# Mutating a nanobody against a bacterial nuclease domain

The target is a bacterial Phage-Barnase-EndoU-ColicinE5/D-RelE like nuclease 2 domain-containing protein.

Target sequence: MDTVISVDGVPIRLTEERWFHIVENLDDMAGHYDDVLETVADPDLVLPGYRGSLIAVRNYGRKRYLFAIYRQVSCDDGFVITAYFDSKINRKRAIWKKT

Starting nanobody, numbered sequentially along the chain: DVQLQASGGGSVQAGGSLRLSCVASQNGFIPVMAGWYRQVPGSQRERVALIFVYGTFYAGSVEGRFTISRDNAKNSIYLQMNNLKPEDSAVYYCRALDDRDYWGQGTQVTVSS

The predicted pose of the binder on its target:
Amino acid sequence: MDTVISVDGVPIRLTEERWFHIVENLDDMAGHYDDVLETVADPDLVLPGYRGSLIAVRNYGRKRYLFAIYRQVSCDDGFVITAYFDSKINRKRAIWKKT
Amino acid sequence: DVQLQASGGGSVQAGGSLRLSCVASQNGFIPVMAGWYRQVPGSQRERVALIFVYGTFYAGSVEGRFTISRDNAKNSIYLQMNNLKPEDSAVYYCRALDDRDYWGQGTQVTVSS
Repeated sequence: MDTVISVDGVPIRLTEERWFHIVENLDDMAGHYDDVLETVADPDLVLPGYRGSLIAVRNYGRKRYLFAIYRQVSCDDGFVITAYFDSKINRKRAIWKKT
Repeated sequence: DVQLQASGGGSVQAGGSLRLSCVASQNGFIPVMAGWYRQVPGSQRERVALIFVYGTFYAGSVEGRFTISRDNAKNSIYLQMNNLKPEDSAVYYCRALDDRDYWGQGTQVTVSS
């Protein structure tokens, strides 16, 4: 299990159980464990998700954006729910952007 | 505790259509990700279609033929399956992911040539 600090200063956990579920169901995510952590810690932007979840987005080139979906449970705890690659991004919905 | 009930499977001739439904037992259940998976006995469960807030994904074998949708007011996700092929025969499972991972019991789809 690894933990990174979100743009809001909240520790976000990526558990081995959660990672195996991500890869099991999204096989193109295999080999991108560190990229998910990097995306949460240092995104290009953050989008709102459903029911207060957050989506960190980072550009990995070749029209590949990594979307890491996470939840902040408290100021001291959060966790990655899932992650995926997409070629399209809705920048206008961003609630946070890197300068 | 949320339960997913999948329905809409059945037998159909090649070229036909079916619409699968998956209903969550809890009102106001709006998962971060939802989708459909399928499994043929002796094989691994295969991703068919996923829906997120900002995007959808399709397996290459179903793109252009299948459409995933959701109706959050009815706590439901759907899979419209058109131009069905014998290769689409499988048990179809719905999935919803929030803080927890939820799976439906599956519904059988059988496509005859």

All structures and binding outcomes here are computational predictions, and none has been measured.

## Round 1: D99→N

With D99→N in the binder's CDR3, predicted binding is weaker, so the starting design stays. The aspartate forms a salt bridge with target R71, packs against F79 and hydrogen-bonds through its backbone to R18. The variant cannot be placed reliably, but asparagine's similar size points to the lost charge as the cause.

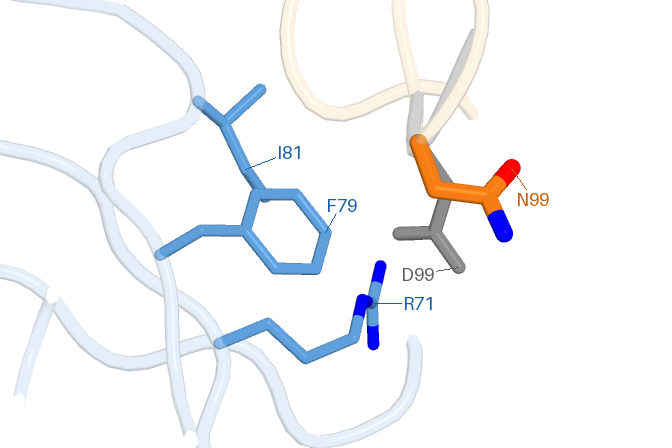
D99→N overlaid on the starting pose near target R71, F79 and I81, with the old side chain gray, the new one orange and target residues blue. Here and below, any dashes link polar atoms that lie close in one sampled model; some don't hold up in repeat predictions, and the text doesn't count them.

## Round 2: F57→H

F57→H in CDR2 leaves predicted affinity about the same and is not kept. Phenylalanine lies against target Y84, F85 and D86. Histidine retains the Y84 contact and hydrogen-bonds to the F85 backbone, perhaps offsetting the packing it gives up.

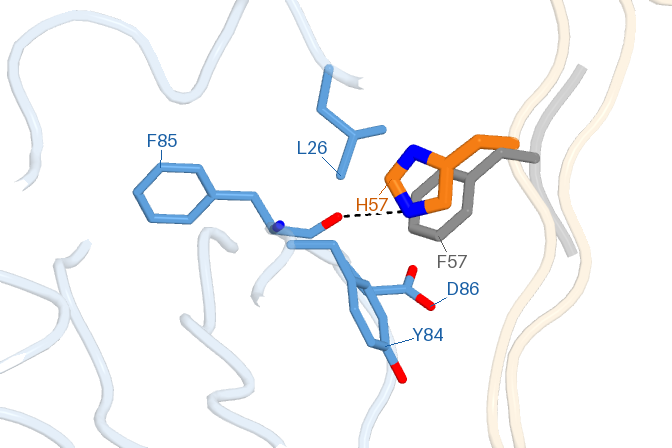
F57→H beside target L26, Y84, F85 and D86.

## Round 3: D98→I

Predicted affinity decreases with D98→I in CDR3. The aspartate pairs with target R71, a salt bridge that hydrophobic isoleucine cannot make. That loss is a plausible explanation, although the variant's position on the target is uncertain.

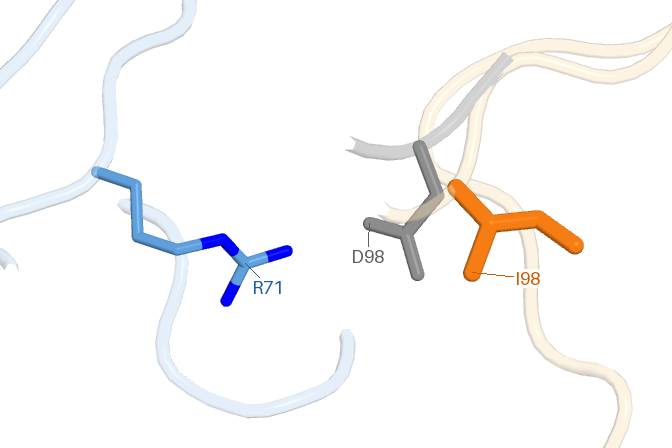
D98→I overlaid on the starting pose beside target R71.

## Round 4: P31→W

P31→W in CDR1 makes the nanobody less likely to bind, by the model. Proline only grazes target Y50, and no dependable complex emerges with tryptophan. Proline restricts the backbone, so its role may be to shape the loop.

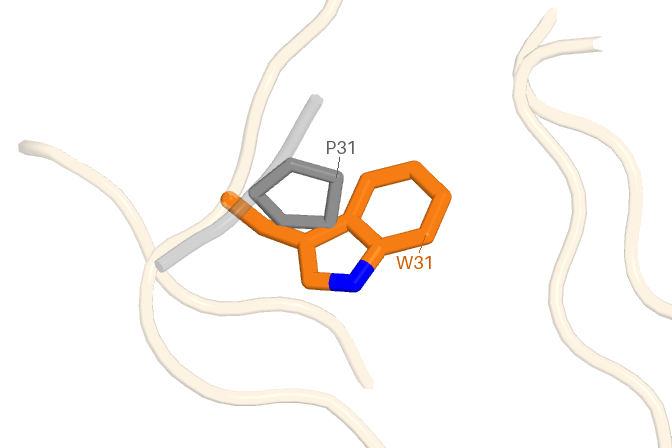
Close-up of P31→W in the binder.

## Round 5: R95→Q

Predicted binding is stronger with R95→Q in CDR3, and this becomes the best design so far. Arginine merely rests against N25 in a target helix, whereas glutamine hydrogen-bonds to it. Binder D101 also gains a hydrogen bond to target H21. A shorter, neutral amide seems a better partner for this polar surface.

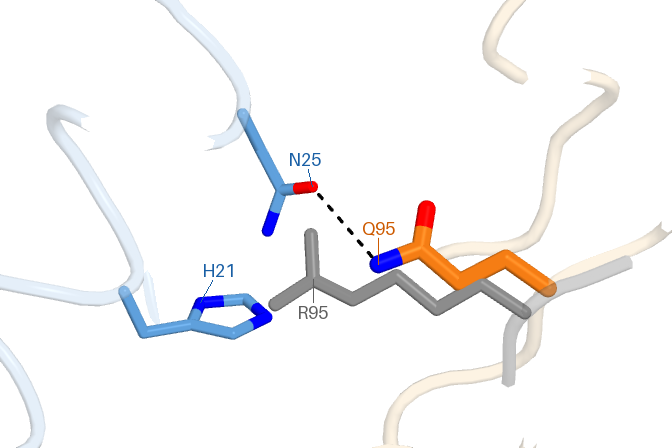
R95→Q beside target H21 and N25.

## Round 6: D99→Q

Made on the Q95 design, D99→Q sharply decreases predicted affinity. In that design's model, D99 only brushes target R18. Glutamine makes a backbone hydrogen bond to R18 and packs on target F79, while binder G28 and R47 gain polar contacts with target R51 and D27, respectively. However, binder D98 loses its salt bridge to target R71, which may outweigh these gains.

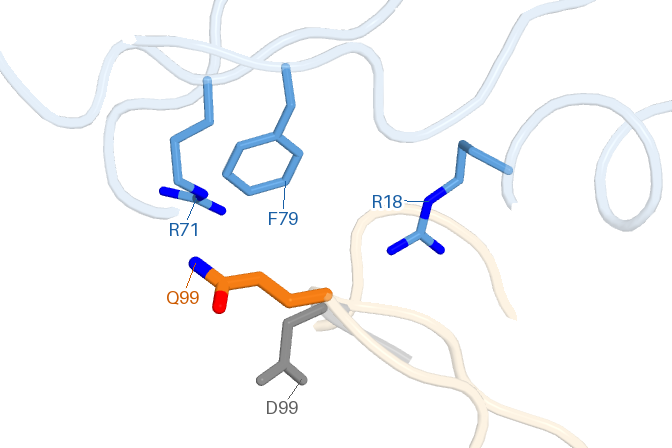
D99→Q beside target R18, R71 and F79.

## Round 7: D99→Y

The D99→Y variant is less likely to bind, by the model, than the best design so far. Tyrosine replaces a slight contact with target R18 by packing against F79. An aromatic contact apparently cannot substitute for negative charge near the target's arginines.

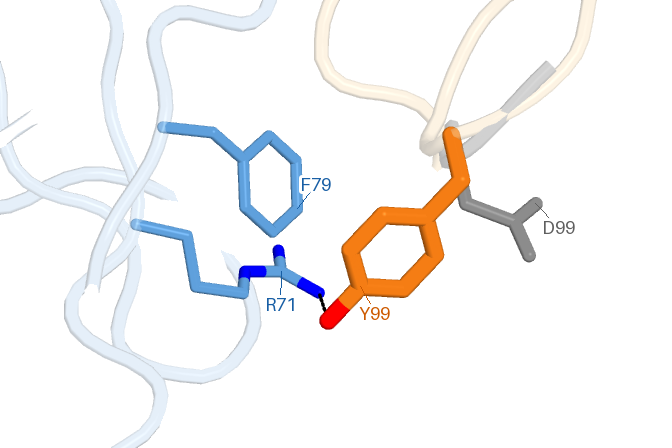
D99→Y beside target R71 and F79.

## Round 8: F52→L

Predicted binding is essentially unchanged by F52→L in CDR2, and phenylalanine stays. Both side chains pack against target Y84, suggesting that this contact does not require an aromatic ring.

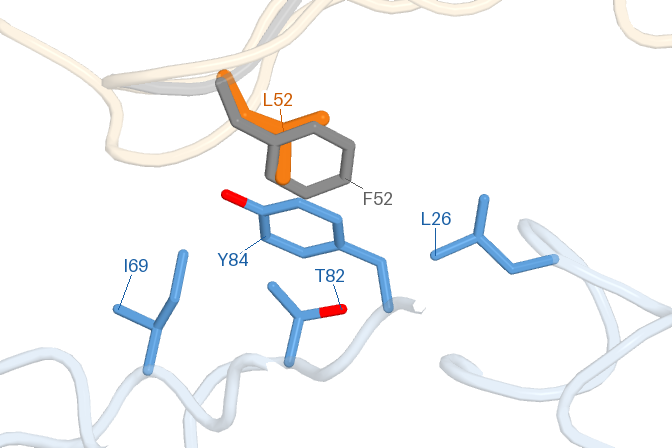
F52→L among target L26, I69, T82 and Y84.

## Round 9: Y54→F

Y54→F in CDR2 makes predicted binding much weaker. Tyrosine nestles among target L47, P48, I55 and R93 and hydrogen-bonds to the P48 backbone. The variant has no reliable pose, but phenylalanine lacks only the hydroxyl, which implicates that group as an anchor.

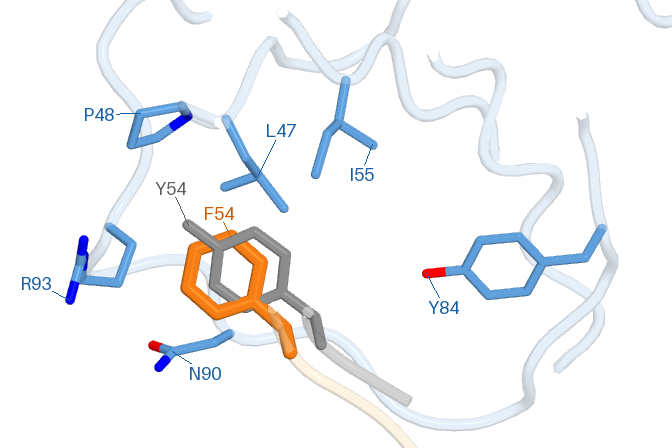
Y54→F among target L47, P48, I55 and R93.

## Round 10: Y54→M

Predicted affinity decreases steeply with Y54→M, and the model cannot settle on a placement. Flexible methionine could in principle pack against target L47 and I55, but it offers neither a ring nor a hydroxyl for the P48 backbone. Hydrophobicity alone appears insufficient.

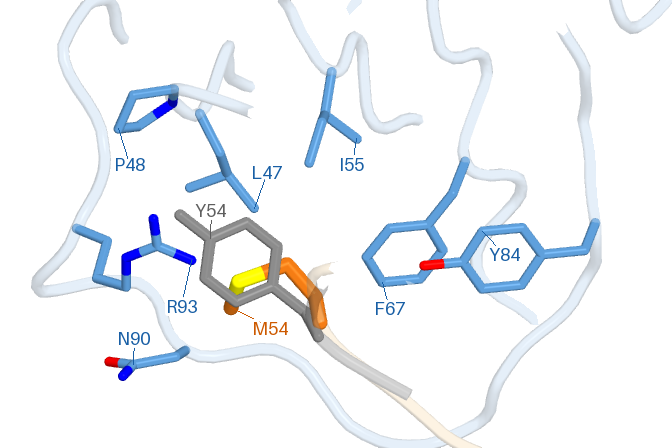
Y54→M among target L47, P48, I55 and R93.

## Round 11: F52→H

With F52→H, predicted binding is weaker. Histidine still packs on target Y84 and adds a hydrogen bond to it, and binder M33 also reaches Y84. Yet binder L50 and V53 lose their contacts with target L26 and I55, respectively. Since leucine is tolerated, position 52 probably favors a nonpolar side chain.

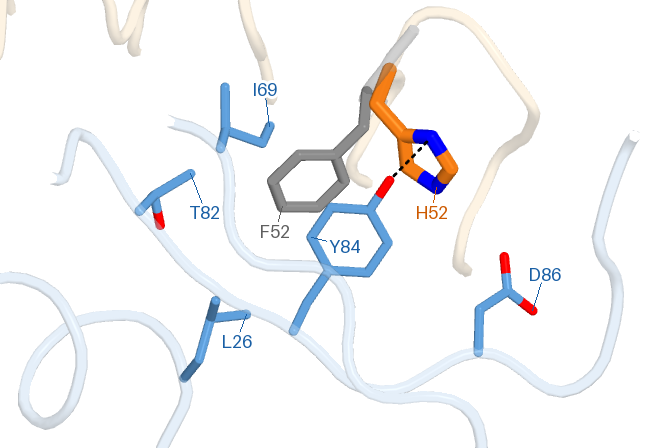
F52→H among target L26, I69, T82 and Y84.

## Round 12: L50→W

L50→W in CDR2 decreases predicted affinity. Tryptophan packs against target L26 as leucine does, and binder R47 gains a salt bridge to target D27. These contacts do not explain the decline, though the large ring may fit awkwardly.

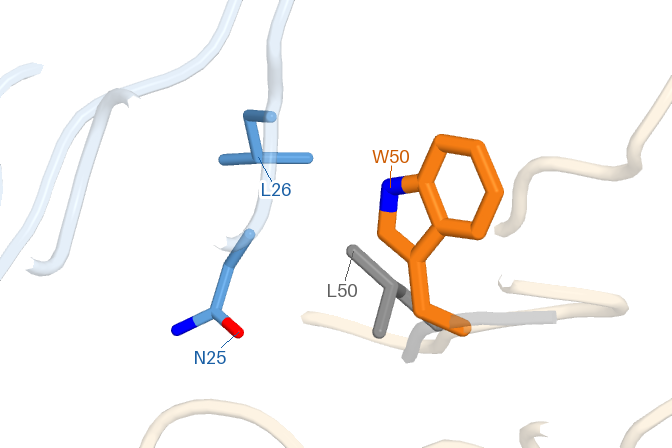
L50→W beside target N25 and L26.

## Round 13: D99→G

By the model, D99→G leaves the nanobody less likely to bind. Like aspartate, glycine only skims target R18; it also brushes I81, and binder G28 gains a backbone hydrogen bond to target R51. Asparagine, glutamine, tyrosine and glycine differ widely in shape but all lack negative charge, the likeliest shared cause of their declines.

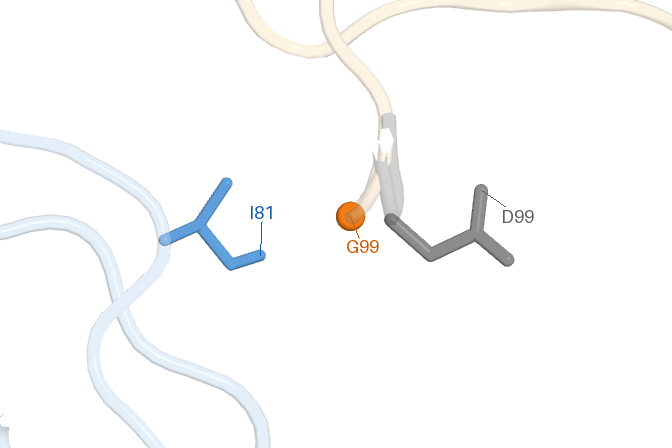
D99→G beside target I81.

## Round 14: L50→F

Predicted binding is weaker after L50→F. The contact with target L26 persists, and binder M33, R47 and F52 gain contacts with target N25, D27 and L26, respectively. Again the contacts leave the result unexplained, but both aromatic replacements suggest that leucine's smaller, branched shape fits better.

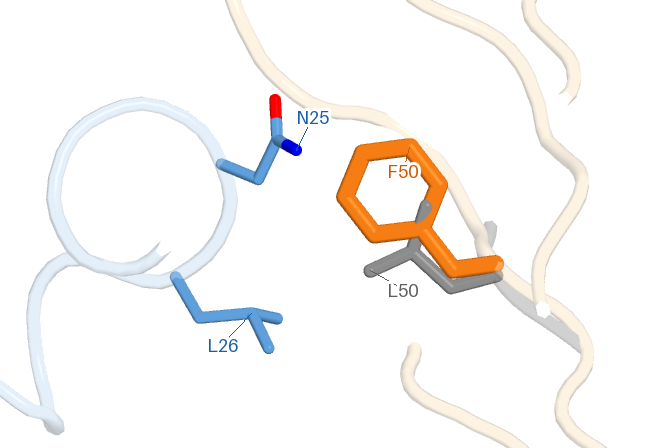
L50→F beside target N25 and L26.

## Round 15: I30→E

I30→E in CDR1 increases predicted affinity and joins Q95 in the best design so far. Glutamate packs against target Y50 and R51, just as isoleucine does, while binder R47 now touches target N25 and binder F52 reaches target L26. Negative charge may suit the neighborhood of R51, although no salt bridge from E30 is modelled.

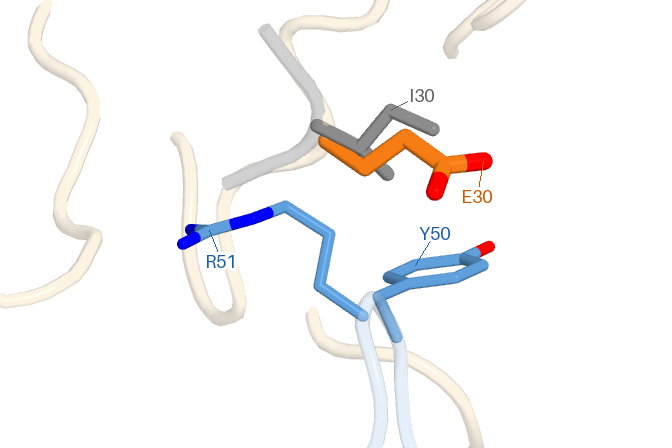
I30→E beside target Y50 and R51.

## Round 16: P31→L

On the E30 + Q95 design, P31→L makes predicted binding weaker. Proline lightly touches target Y50, and leucine lightly touches Y50 and R51. Farther away, binder F52 loses target I69 and T82, and binder F57 loses target Y84. Together with the tryptophan result, this suggests that proline helps position the binding loops.

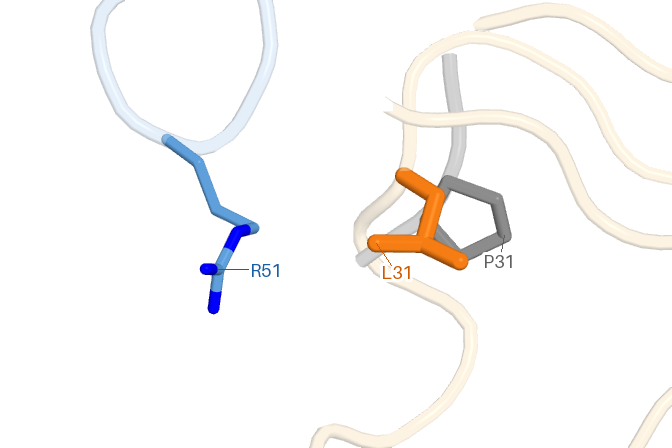
P31→L beside target R51.

## Round 17: Y54→R

The Y54→R variant is far less likely to bind, by the model, and its pose is unresolved. In the best design so far, tyrosine packs against target L47, I55 and R93 and hydrogen-bonds to both R93 and the P48 backbone. Arginine would bring positive charge close to R93 and, like phenylalanine and methionine, probably cannot reproduce this combination of packing and hydrogen bonding.

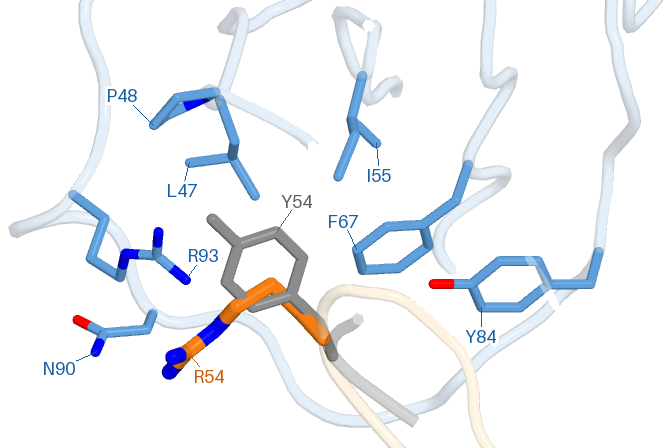
Y54→R among target L47, P48, I55 and R93.

## Round 18: V32→L

Predicted affinity decreases with V32→L in CDR1. Leucine retains valine's contacts with target I69 and I81 and extends to Y50 and S53. Binder Y37, R47 and V53 gain contacts, but binder E30, R47 and F52 lose theirs with target R51, N25 and I69, respectively. The longer side chain may nudge its neighbors out of place.

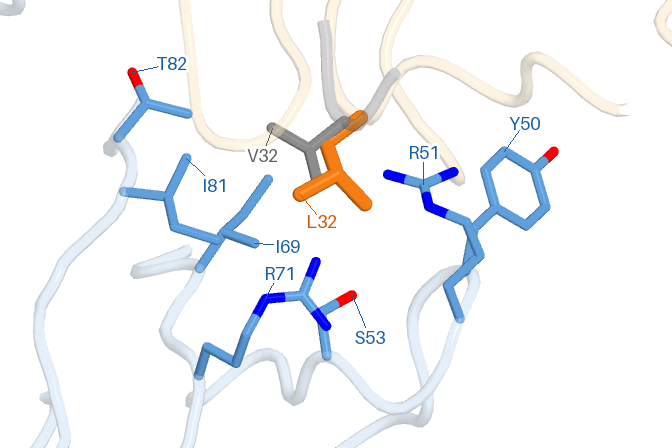
V32→L among target Y50, S53, I69 and I81.

## Round 19: G55→A

With G55→A in CDR2, predicted binding is much stronger, and the mutation is kept. Glycine scarcely reaches target Y84 and D86, whereas alanine packs against Y84. Binder V53 gains contact with target G49 and binder D99 forms a salt bridge to target R51, although binder E30 and R47 lose their packing on target R51 and N25. The added methyl group may both fill a small gap and steady the loop.

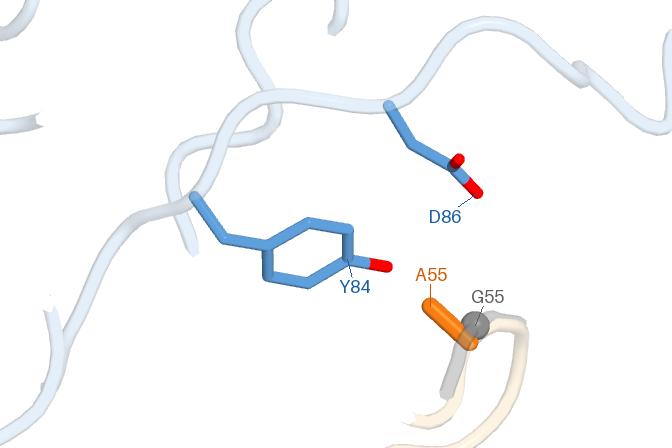
G55→A beside target Y84 and D86.

## The final design

The best design overall carries I30→E + G55→A + R95→Q. Its predicted binding is much stronger than that of the starting nanobody, and its interface is modelled with confidence.

Final sequence: DVQLQASGGGSVQAGGSLRLSCVASQNGFEPVMAGWYRQVPGSQRERVALIFVYATFYAGSVEGRFTISRDNAKNSIYLQMNNLKPEDSAVYYCQALDDRDYWGQGTQVTVSS

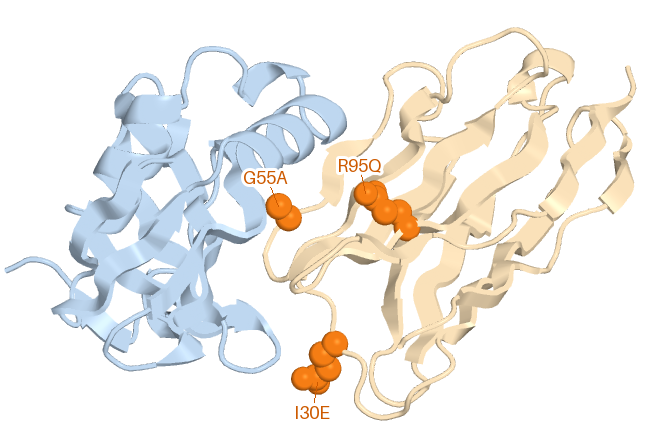
The final complex, with the target pale blue, the binder pale orange and the mutated side chains shown as orange spheres.

## What this target wants from a binder

The predictions favor negative charge facing the target's arginines. Binder D98 and D99 form salt bridges to target R51 and R71 in the final model, and every uncharged replacement tried lowers predicted affinity. Glutamate is also preferred to isoleucine at binder position 30, beside target Y50.

Binder Y54 is especially sensitive: the site formed by target L47, P48 and I55 appears to need both its ring and its hydroxyl. Target N25 favors hydrogen-bonding partners, supplied by binder Q95 and by framework Y37 and R47.

Elsewhere, the predictions favor nonpolar side chains of the appropriate size. Binder V32 meets target I69 and I81, binder L97 meets target I81 and T82, and binder L50 meets target L26. Against target Y84, the binder does well with alanine at 55, phenylalanine or leucine at 52, and phenylalanine or histidine at 57.

The changes to avoid are neutralizing binder D98 or D99, replacing Y54 or P31, enlarging V32 or L50, and making position 52 polar. An added contact is not enough by itself, since several variants gain one and still have weaker predicted binding.